# Designing a minibinder for toxin Doc

The target is toxin Doc from Myxococcia.

Target sequence: MSDPLFLDVDDVLLIHEEQLATYGGAAGIRDIGLLESAVAMPRASAGGELAHEDLFAMAAAYAFHIAQNQPFVDGNKRTGLLAAIVFLDLNGISISDPAGGLYDAMIAVAERRLDKAALATQFRHLAAGFGGA

Starting binder sequence: SVEEEIKERVKKYLEEEGIPIPDNFDRVFKRLMERFSKKPDPETEEGRERFFNIIKSFPKYPYL

A model of the two together, with the target as the first chain:
């Protein structure tokens, strides 16, 4: 019960396919190996220890690596972000983004102006539902 | 049914938020429910809430 429920490649492919079918963009996978690499990162380990310390770091890994690896022809940012949100919800964490800050955050990730740790911090903040630190 | 209750709740949320409901929403809803229903069981209150949150998030960043 404490083990995270990770998304696999097929989960991310479904999200991508439906996003593009609904909202447009060029369909297709540019490089399946880059997708496989990005999807593997949240559960990555080094020396027998998980590389990502909590669910928010794992969610940020989905969003960050999908957006930066650009495995799809189009829709890499929105697919990455939605994969992170789905991952968190499957694991019992809902985030709320009423100010729309995650839109700008994902653009910054894609432009290499926001790192994975900073994205994880933003997810942690949004999950509180209070804003009270 | 539980599925129809979740779908109607999402549609109401999107309308209240001014988020367009896509023409293919029923298909999207079905595919997301089918793919993710094994983890949060929609027959439980927690599962219904998790699916509501997942499905309502789908249309939030359409042009990112």
């Amino acid at each position: 019960m404490s083990d995270p429920l990770f998304l696999d490649v097929d989960d991310v492919l479904l999200i991508h396919e439906e996003q593009l079918a609904t909202y447009g963009g060029a369909a297709g996978i540019r490089d399946i190996g880059l997708l496989e690499s990005a999807v593997a990162m949240p559960r990555a380990s080094a020396g027998g220890e998980l590389a990502h310390e909590d669910l928010f770091a794992m969610a940020a890994a989905y969003a960050f690596h999908i957006a930066q690896n650009q495995p799809f022809v189009d829709g890499n940012k929105r697919t990455g972000l939605l994969a992170a949100i789905v991952f968190l919800d499957l694991n019992g964490i809902s985030i709320s983004d009423p100010a729309g800050g995650l839109y700008d955050a994902m653009i910054a990730v894609a432009e290499r102006r926001l790192d994975k740790a900073a994205l994880a911090t933003q997810f942690r903040h949004l999950a509180a539902g209070f804003g009270g630190a | 049914s539980v599925e129809e209750e979740i779908k109607e709740r999402v549609k109401k949320y999107l309308e209240e938020e001014g988020i367009p409901i896509p023409d293919n929403f029923d298909r999207v809803f079905k595919r997301l429910m089918e793919r993710f229903s094994k983890k949060p069981d929609p027959e439980t209150e927690e599962g219904r809430e998790r699916f509501f949150n997942i499905i309502k998030s789908f249309p939030k960043y359409p042009y990112l």

All structures and outcomes here are computed rather than measured, with each effect judged by comparing predicted interfaces.

## Contacts around the binding face

What happens when the starting binder, the first baseline, receives p.Pro22Glu and p.Phe36Ile? Predicted binding is greatly reduced, and the variant has no reliable pose. In the baseline, loop residue Pro22 rests on target Thr22, while Phe36 in helix 2 lies against target Asp11, Val86 and Leu90. Glutamate loosens the backbone and adds charge, and isoleucine has less reach than an aromatic ring. Either could be responsible.

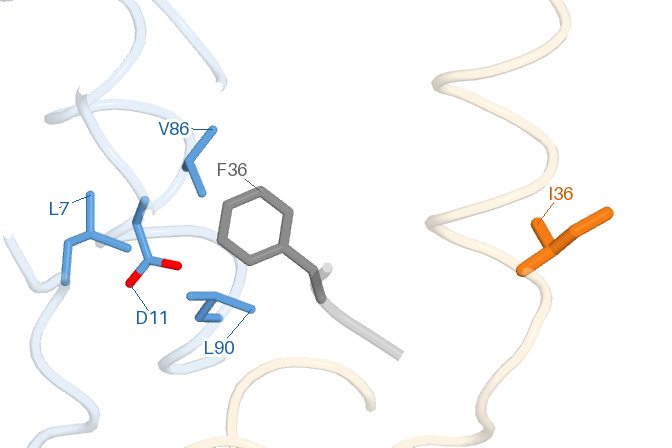
The p.Phe36Ile site, overlaid on the baseline pose near target Asp11, Val86 and Leu90, with the old side chain gray, the new one orange and target residues blue. In every panel, a dashed line is a polar contact in that particular model; the text counts only contacts that most of the models share.

How does the binder respond to p.Asn53Ala with p.Tyr63Phe? The calculation strongly disfavors the pair and finds no dependable placement. Asn53 in helix 3 normally hydrogen-bonds to target Ser94, which alanine's side chain cannot do. Tyr63, in the binder's tail, touches target Tyr23 and loses only its hydroxyl. The missing hydrogen bond is a plausible cause, but the two substitutions are not separated.

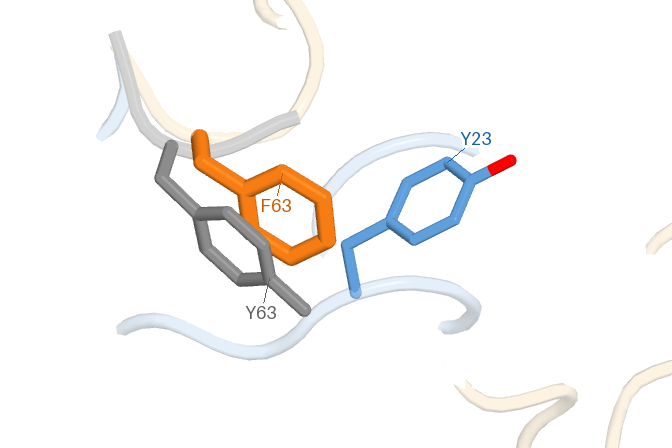
The p.Tyr63Phe substitution beside target Tyr23.

What is the effect of p.Lys11Leu and p.Arg50Lys? Predicted binding falls sharply, leaving the pose uncertain. Lys11 in helix 1 has no lasting contact with the target. Arg50 in helix 3 hydrogen-bonds to target Ser94 and the backbone of Gly92. Lysine keeps the charge but offers fewer hydrogen-bond donors, while Leu11 might affect the binder's own fold. Neither can be singled out.

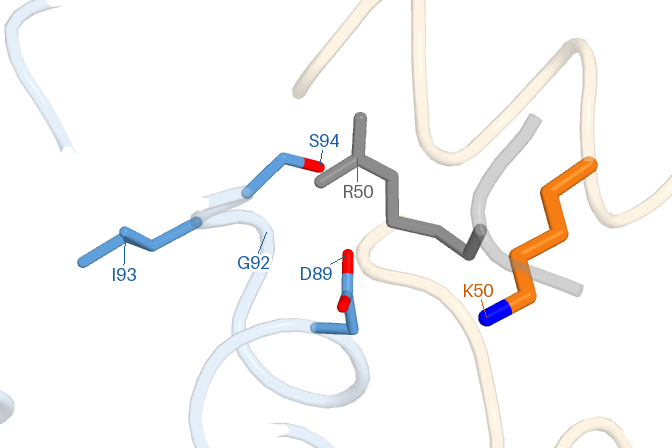
The p.Arg50Lys site, superimposed on the baseline pose, with target Asp89, Gly92, Ile93 and Ser94.

## Helix 3 and the tail

What does p.Phe58Gln do on its own? It is heavily disfavored by the calculation, with no trustworthy pose. Phe58 in helix 3 nestles among target Glu18, Gln19, Thr22, Tyr23 and Leu82, and its backbone hydrogen-bonds to Gln19. A flexible, polar amide probably cannot replace the broad nonpolar surface of the ring.

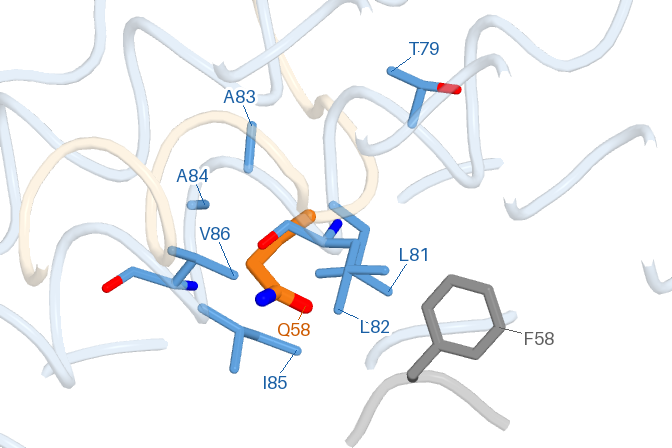
The p.Phe58Gln site, overlaid on the baseline pose, with target Leu81, Leu82, Ile85 and Val86.

And if the substitutions are p.Val28Glu and p.Phe58Asn? Predicted binding is reduced, and the binder shifts. Val28 in helix 2 lies against target Glu18, but Glu28 makes no stable contact, perhaps because like charges repel. Asn58 leaves the ring's site, touching target Ile85 and hydrogen-bonding to Asp89. Binder Lys39 gains a salt bridge to target Asp8, while binder Pro22 and Asn24 lose target Thr22. The new contacts evidently do not compensate.

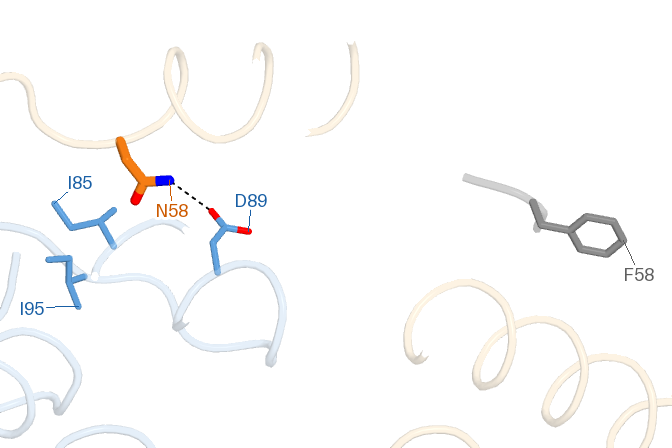
The p.Phe58Asn site near target Ile85, Asp89 and Ile95, with the old binder laid onto the new pose.

How does p.Phe58Ser compare with the baseline? Predicted binding drops steeply, and no convincing pose emerges. Serine is much too small to span the target surface from Glu18 to Tyr23 and Leu82. Every polar replacement at this position appears in a disfavored variant, suggesting that the ring anchors the binder.

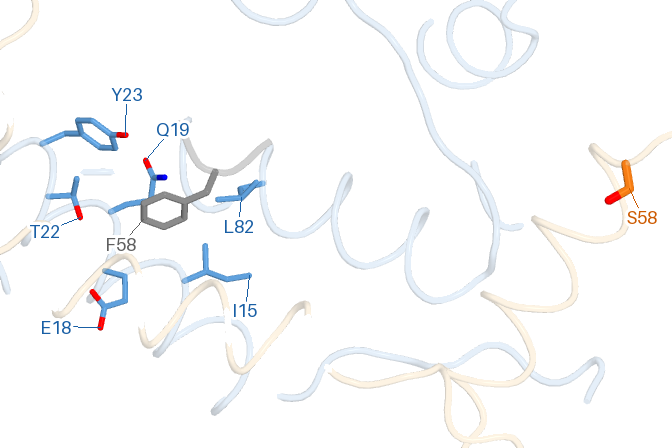
The p.Phe58Ser site, superimposed on the baseline pose, with target Glu18, Gln19, Thr22, Tyr23 and Leu82.

What follows from p.Tyr63Leu and p.Leu64Lys in the tail? The variant is strongly disfavored and cannot be placed reliably. Tyr63 ordinarily touches target Tyr23, and terminal Leu64 sits among target Lys77, Arg78, Leu81, Tyr103 and Met106. Lysine would bring positive charge into a partly hydrophobic site bordered by basic residues. That is a likely penalty, though losing the Tyr63 ring may also matter.

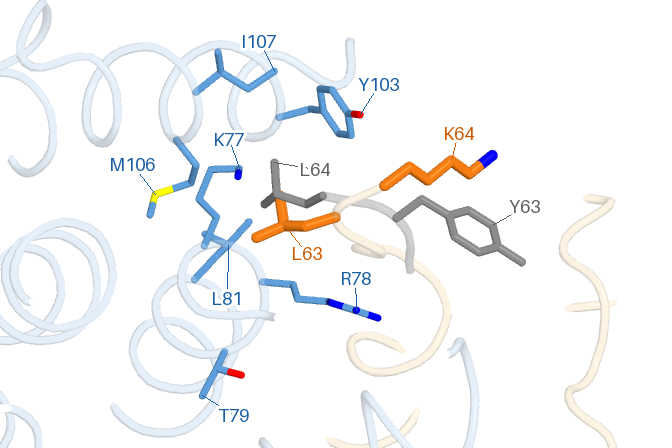
The p.Leu64Lys and p.Tyr63Leu substitutions, overlaid on the baseline pose near target Lys77, Arg78, Leu81, Tyr103 and Met106.

## Helix 2 and its neighbors

What comes of combining p.Lys39Arg and p.Asn53Arg? The result is a large reduction in predicted binding, with the pose unresolved. Lys39 in helix 2 lies against target Leu5 and Leu90, and arginine brings a broader charged group to those nonpolar neighbors. Arg53 replaces the compact amide that bonds to target Ser94. Either side chain may fit poorly.

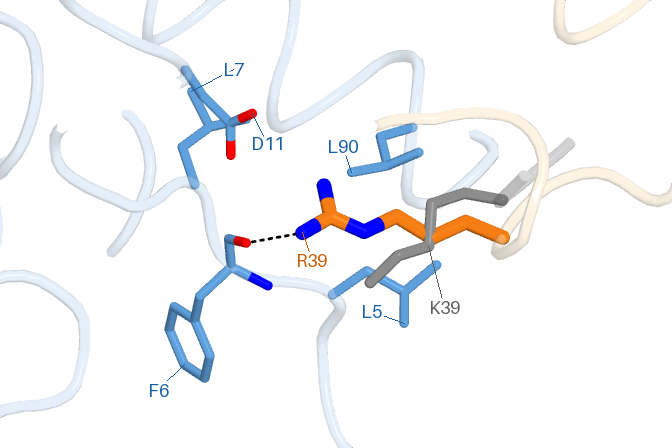
The p.Lys39Arg substitution with target Leu5, Asp11 and Leu90.

How do p.Arg31Val and p.Pro62Leu fare together? The calculation disfavors them by a wide margin and settles on no credible pose. Arg31 in helix 2 covers target Leu14 and forms salt bridges with Glu17 and Glu18, which valine cannot make. Pro62 touches target Tyr23, and its backbone hydrogen-bonds to Arg78. Lost charge pairing, a more flexible tail or both could explain the result.

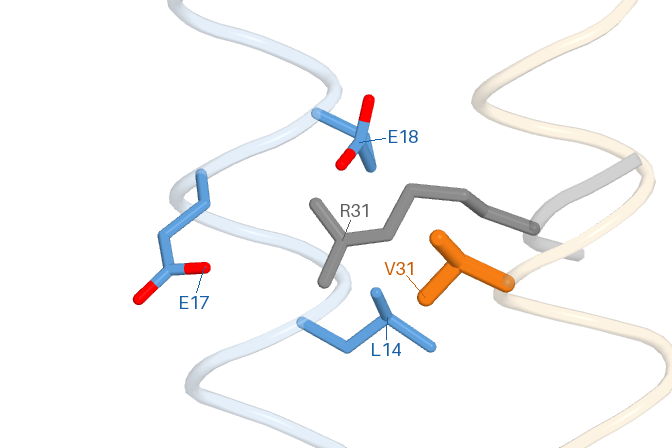
The p.Arg31Val substitution facing target Leu14, Glu17 and Glu18.

What about p.Leu32Phe with p.Arg50Lys? Predicted binding is improved, and this variant becomes the baseline. Leu32 in helix 2 only grazes target Leu14, whereas the larger Phe32 presses against Leu14 and Ile15. Lys50 trades the contacts with target Gly92 and Ser94 for packing on Leu90 and a hydrogen bond to its backbone. Binder Arg35 switches its salt bridges from target Asp8 and Asp11 to Glu17. Fuller hydrophobic packing may help, but credit belongs to the pair. Lys50 is evidently acceptable here, despite its presence in an earlier disfavored variant.

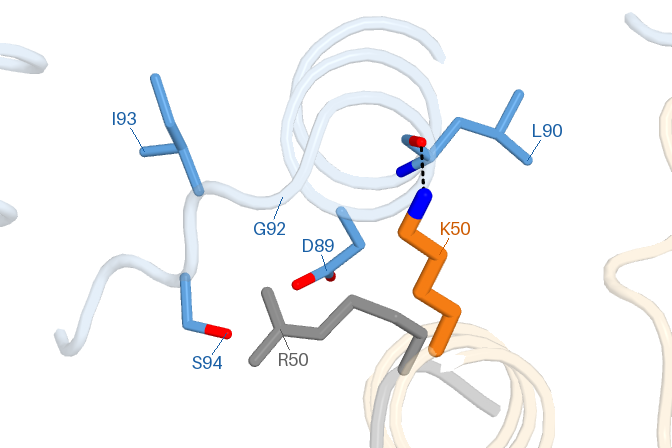
The p.Arg50Lys substitution with target Asp89, Leu90, Gly92 and Ser94.

Does p.Arg27Val alter the prediction? Yes, it is disfavored by the calculation. Arg27 in helix 2 forms a salt bridge with target Glu18, while the short, neutral valine makes no persistent contact. Binder Phe58 gains contact with target Leu82, and binder Asn53 loses target Asp89. This single substitution suggests that positive charge facing Glu18 is useful.

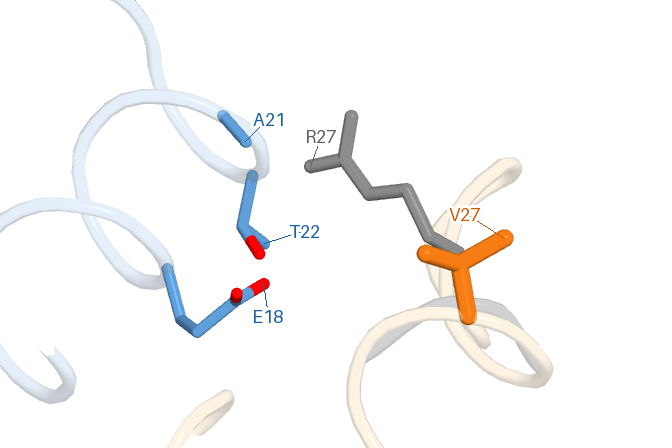
The p.Arg27Val substitution near target Glu18, Ala21 and Thr22.

What happens with p.Lys39Tyr? Predicted binding is much reduced. In this baseline, Lys39 has no steady partner, and tyrosine adds packing against target Leu5 and Leu90. Farther away, however, binder Pro22, Asn24 and Arg31 lose packing on target Tyr23, Thr22 and Glu18, respectively. The local gain may come at the expense of the overall fit, although the contacts do not explain so large a drop.

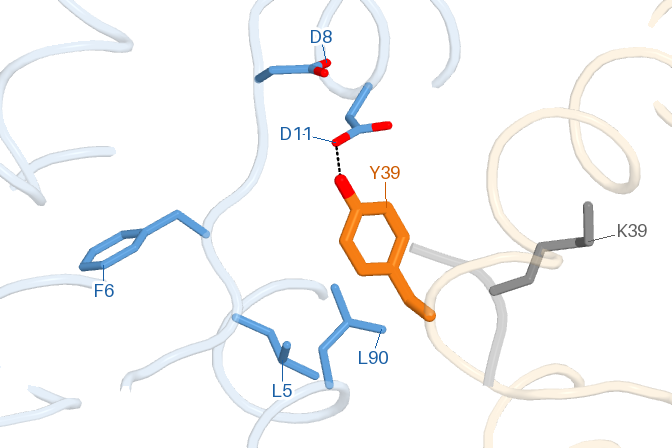
The p.Lys39Tyr substitution with target Leu5, Asp8, Asp11 and Leu90.

And p.Lys39Tyr together with p.Ser57Ala? The calculation favors this pair, and both substitutions enter the baseline. Tyr39 again meets target Leu5 and Leu90, and now also hydrogen-bonds to Asp11. In helix 3, Ser57 brushes target Leu82, Ile85 and Asp89, while Ala57 brushes only the first two. Binder Arg31 regains target Leu14. Since only Ala57 distinguishes this variant from the preceding one, it makes the difference when Tyr39 is present. Its faint contacts do not show why, though alanine's greater preference for helices may contribute.

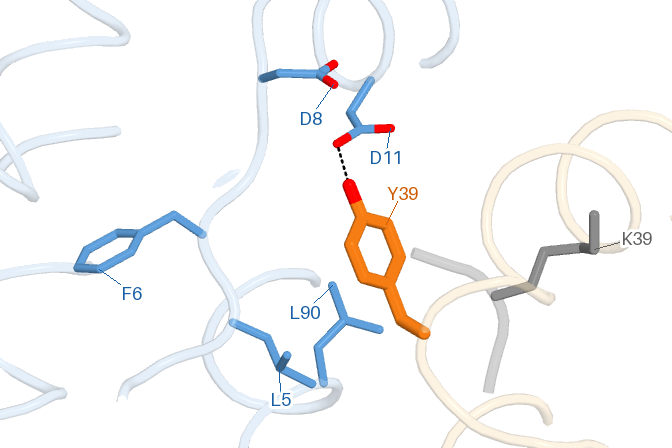
The p.Lys39Tyr substitution, here paired with p.Ser57Ala, near target Leu5, Phe6, Asp11 and Leu90.

## Around target Ile85 and Leu90

What does p.Pro40Val do in the loop after helix 2? It improves predicted binding and is carried into the baseline. Pro40 rests on target Leu90, which valine scarcely reaches, so direct packing is an unlikely explanation. Nearby, binder Lys38 gains salt bridges to target Asp8 and Asp11, while binder Arg35 gains packing on Asp11 and loses its bridge to Asp8. Removing proline's constraint may let the end of the helix settle against these acidic residues.

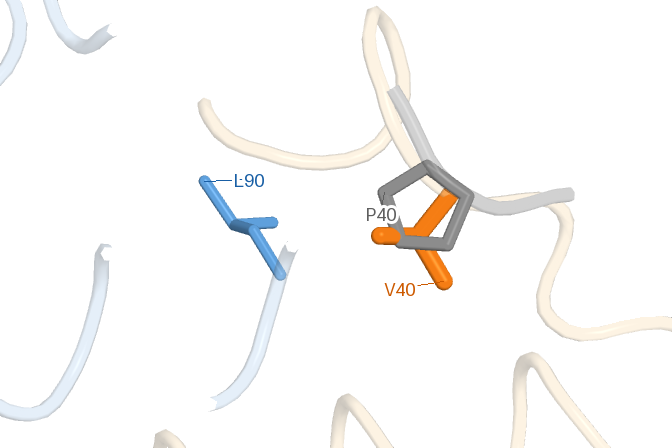
The p.Pro40Val substitution next to target Leu90.

What if p.Phe32Leu and p.Lys50Arg restore those two starting residues? Predicted binding is essentially unchanged, so the baseline stays. Leu32 gives up the ring's packing on target Leu14, Ile15 and Glu18, only skimming Leu14. Binder Phe36 picks up target Ile15 and Leu90, possibly compensating. Arg50 packs on Leu90 and bonds to its backbone just as lysine does. A pair that helped earlier thus appears dispensable in this setting.

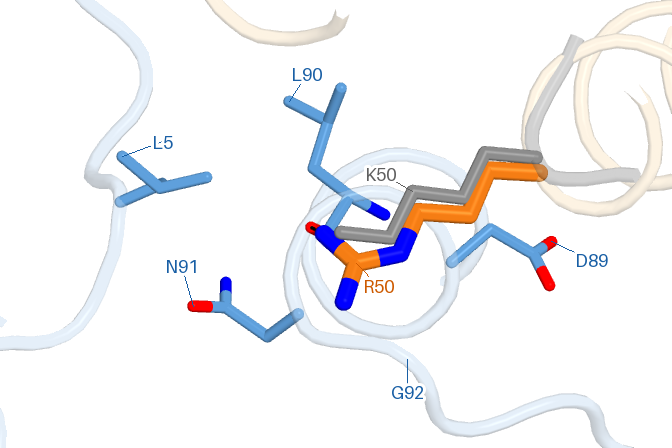
The p.Lys50Arg substitution with target Asp89, Leu90, Asn91 and Gly92.

How does the interface respond to p.Ala57Glu? The calculation has no real preference, and Ala57 is retained. Alanine lightly touches target Leu82 and Ile85, while the longer glutamate packs on Ile85 without a net benefit. Position 57 therefore need not be small or nonpolar. Both residues suit helices better than serine, which is consistent with a role in supporting the binder's shape.

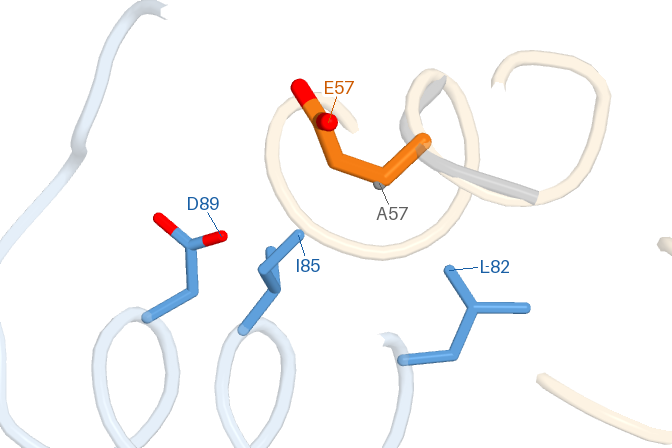
The p.Ala57Glu substitution near target Leu82, Ile85 and Asp89.

What is the outcome of p.Lys50Trp? Predicted binding is sharply reduced, and the baseline keeps Lys50. Tryptophan spreads over target Val86, Asp89 and Leu90, but loses the hydrogen bond to the Leu90 backbone. Across the interface, binder Asn24 lets go of target Thr22, and binder Arg27 loses its salt bridge to target Glu18. The bulky ring may displace the binder in a way that slender lysine and arginine do not.

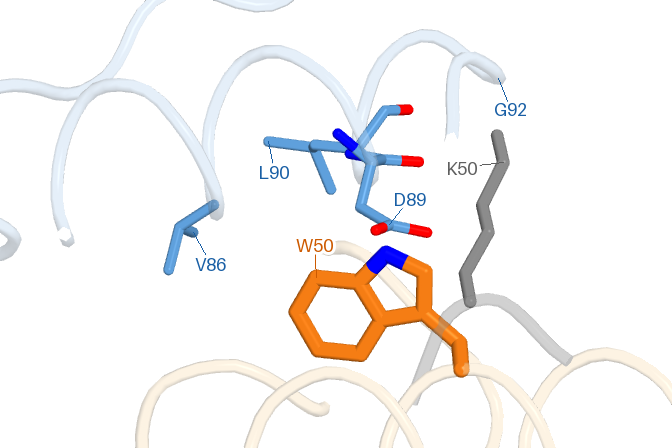
The p.Lys50Trp substitution with target Val86, Asp89, Leu90 and Gly92.

## What the target asks of a binder

The best design carries p.Leu32Phe, p.Lys39Tyr, p.Pro40Val, p.Arg50Lys and p.Ser57Ala. Its predicted binding is greatly improved over the start, and its interface is modelled with confidence.

Final binder sequence: SVEEEIKERVKKYLEEEGIPIPDNFDRVFKRFMERFSKYVDPETEEGREKFFNIIKAFPKYPYL

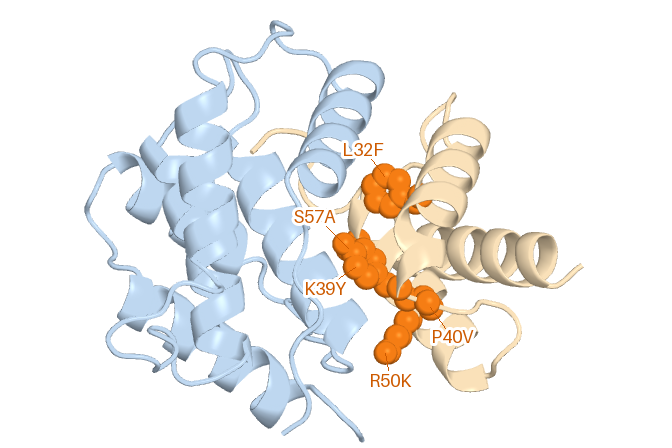
The final complex, with the target pale blue, the binder pale orange and side chains that differ from the start shown as orange spheres.

The predictions favor an aromatic anchor at binder position 58, against target Gln19, Thr22 and Tyr23. Hydrophobic Phe36 and Ile54 cover target Val86, and the tail's Tyr61, Pro62 and Leu64 extend the interface over target Tyr23, Arg78, Leu81 and Met106. Support for keeping these additional residues comes only from contacts or paired substitutions.

Along helix 2, the favored design meets acidic target residues with basic side chains: Arg27 and Arg31 face the Glu17 and Glu18 patch, while Arg35 and Lys38 face the Asp8 and Asp11 patch. Valine is preferred to proline at binder position 40. Tyr39 is favored alongside Ala57 but not Ser57, and glutamate also serves at 57. Position 50 suits lysine or arginine bonded to the target backbone, and the best design keeps Asn53 bonded to target Ser94.

The calculations argue against polar replacements for binder Phe58, valine in place of Arg27 and tryptophan at position 50, and more tentatively against positive charge at 64. Added local packing is no guarantee of better predicted binding when contacts elsewhere are lost.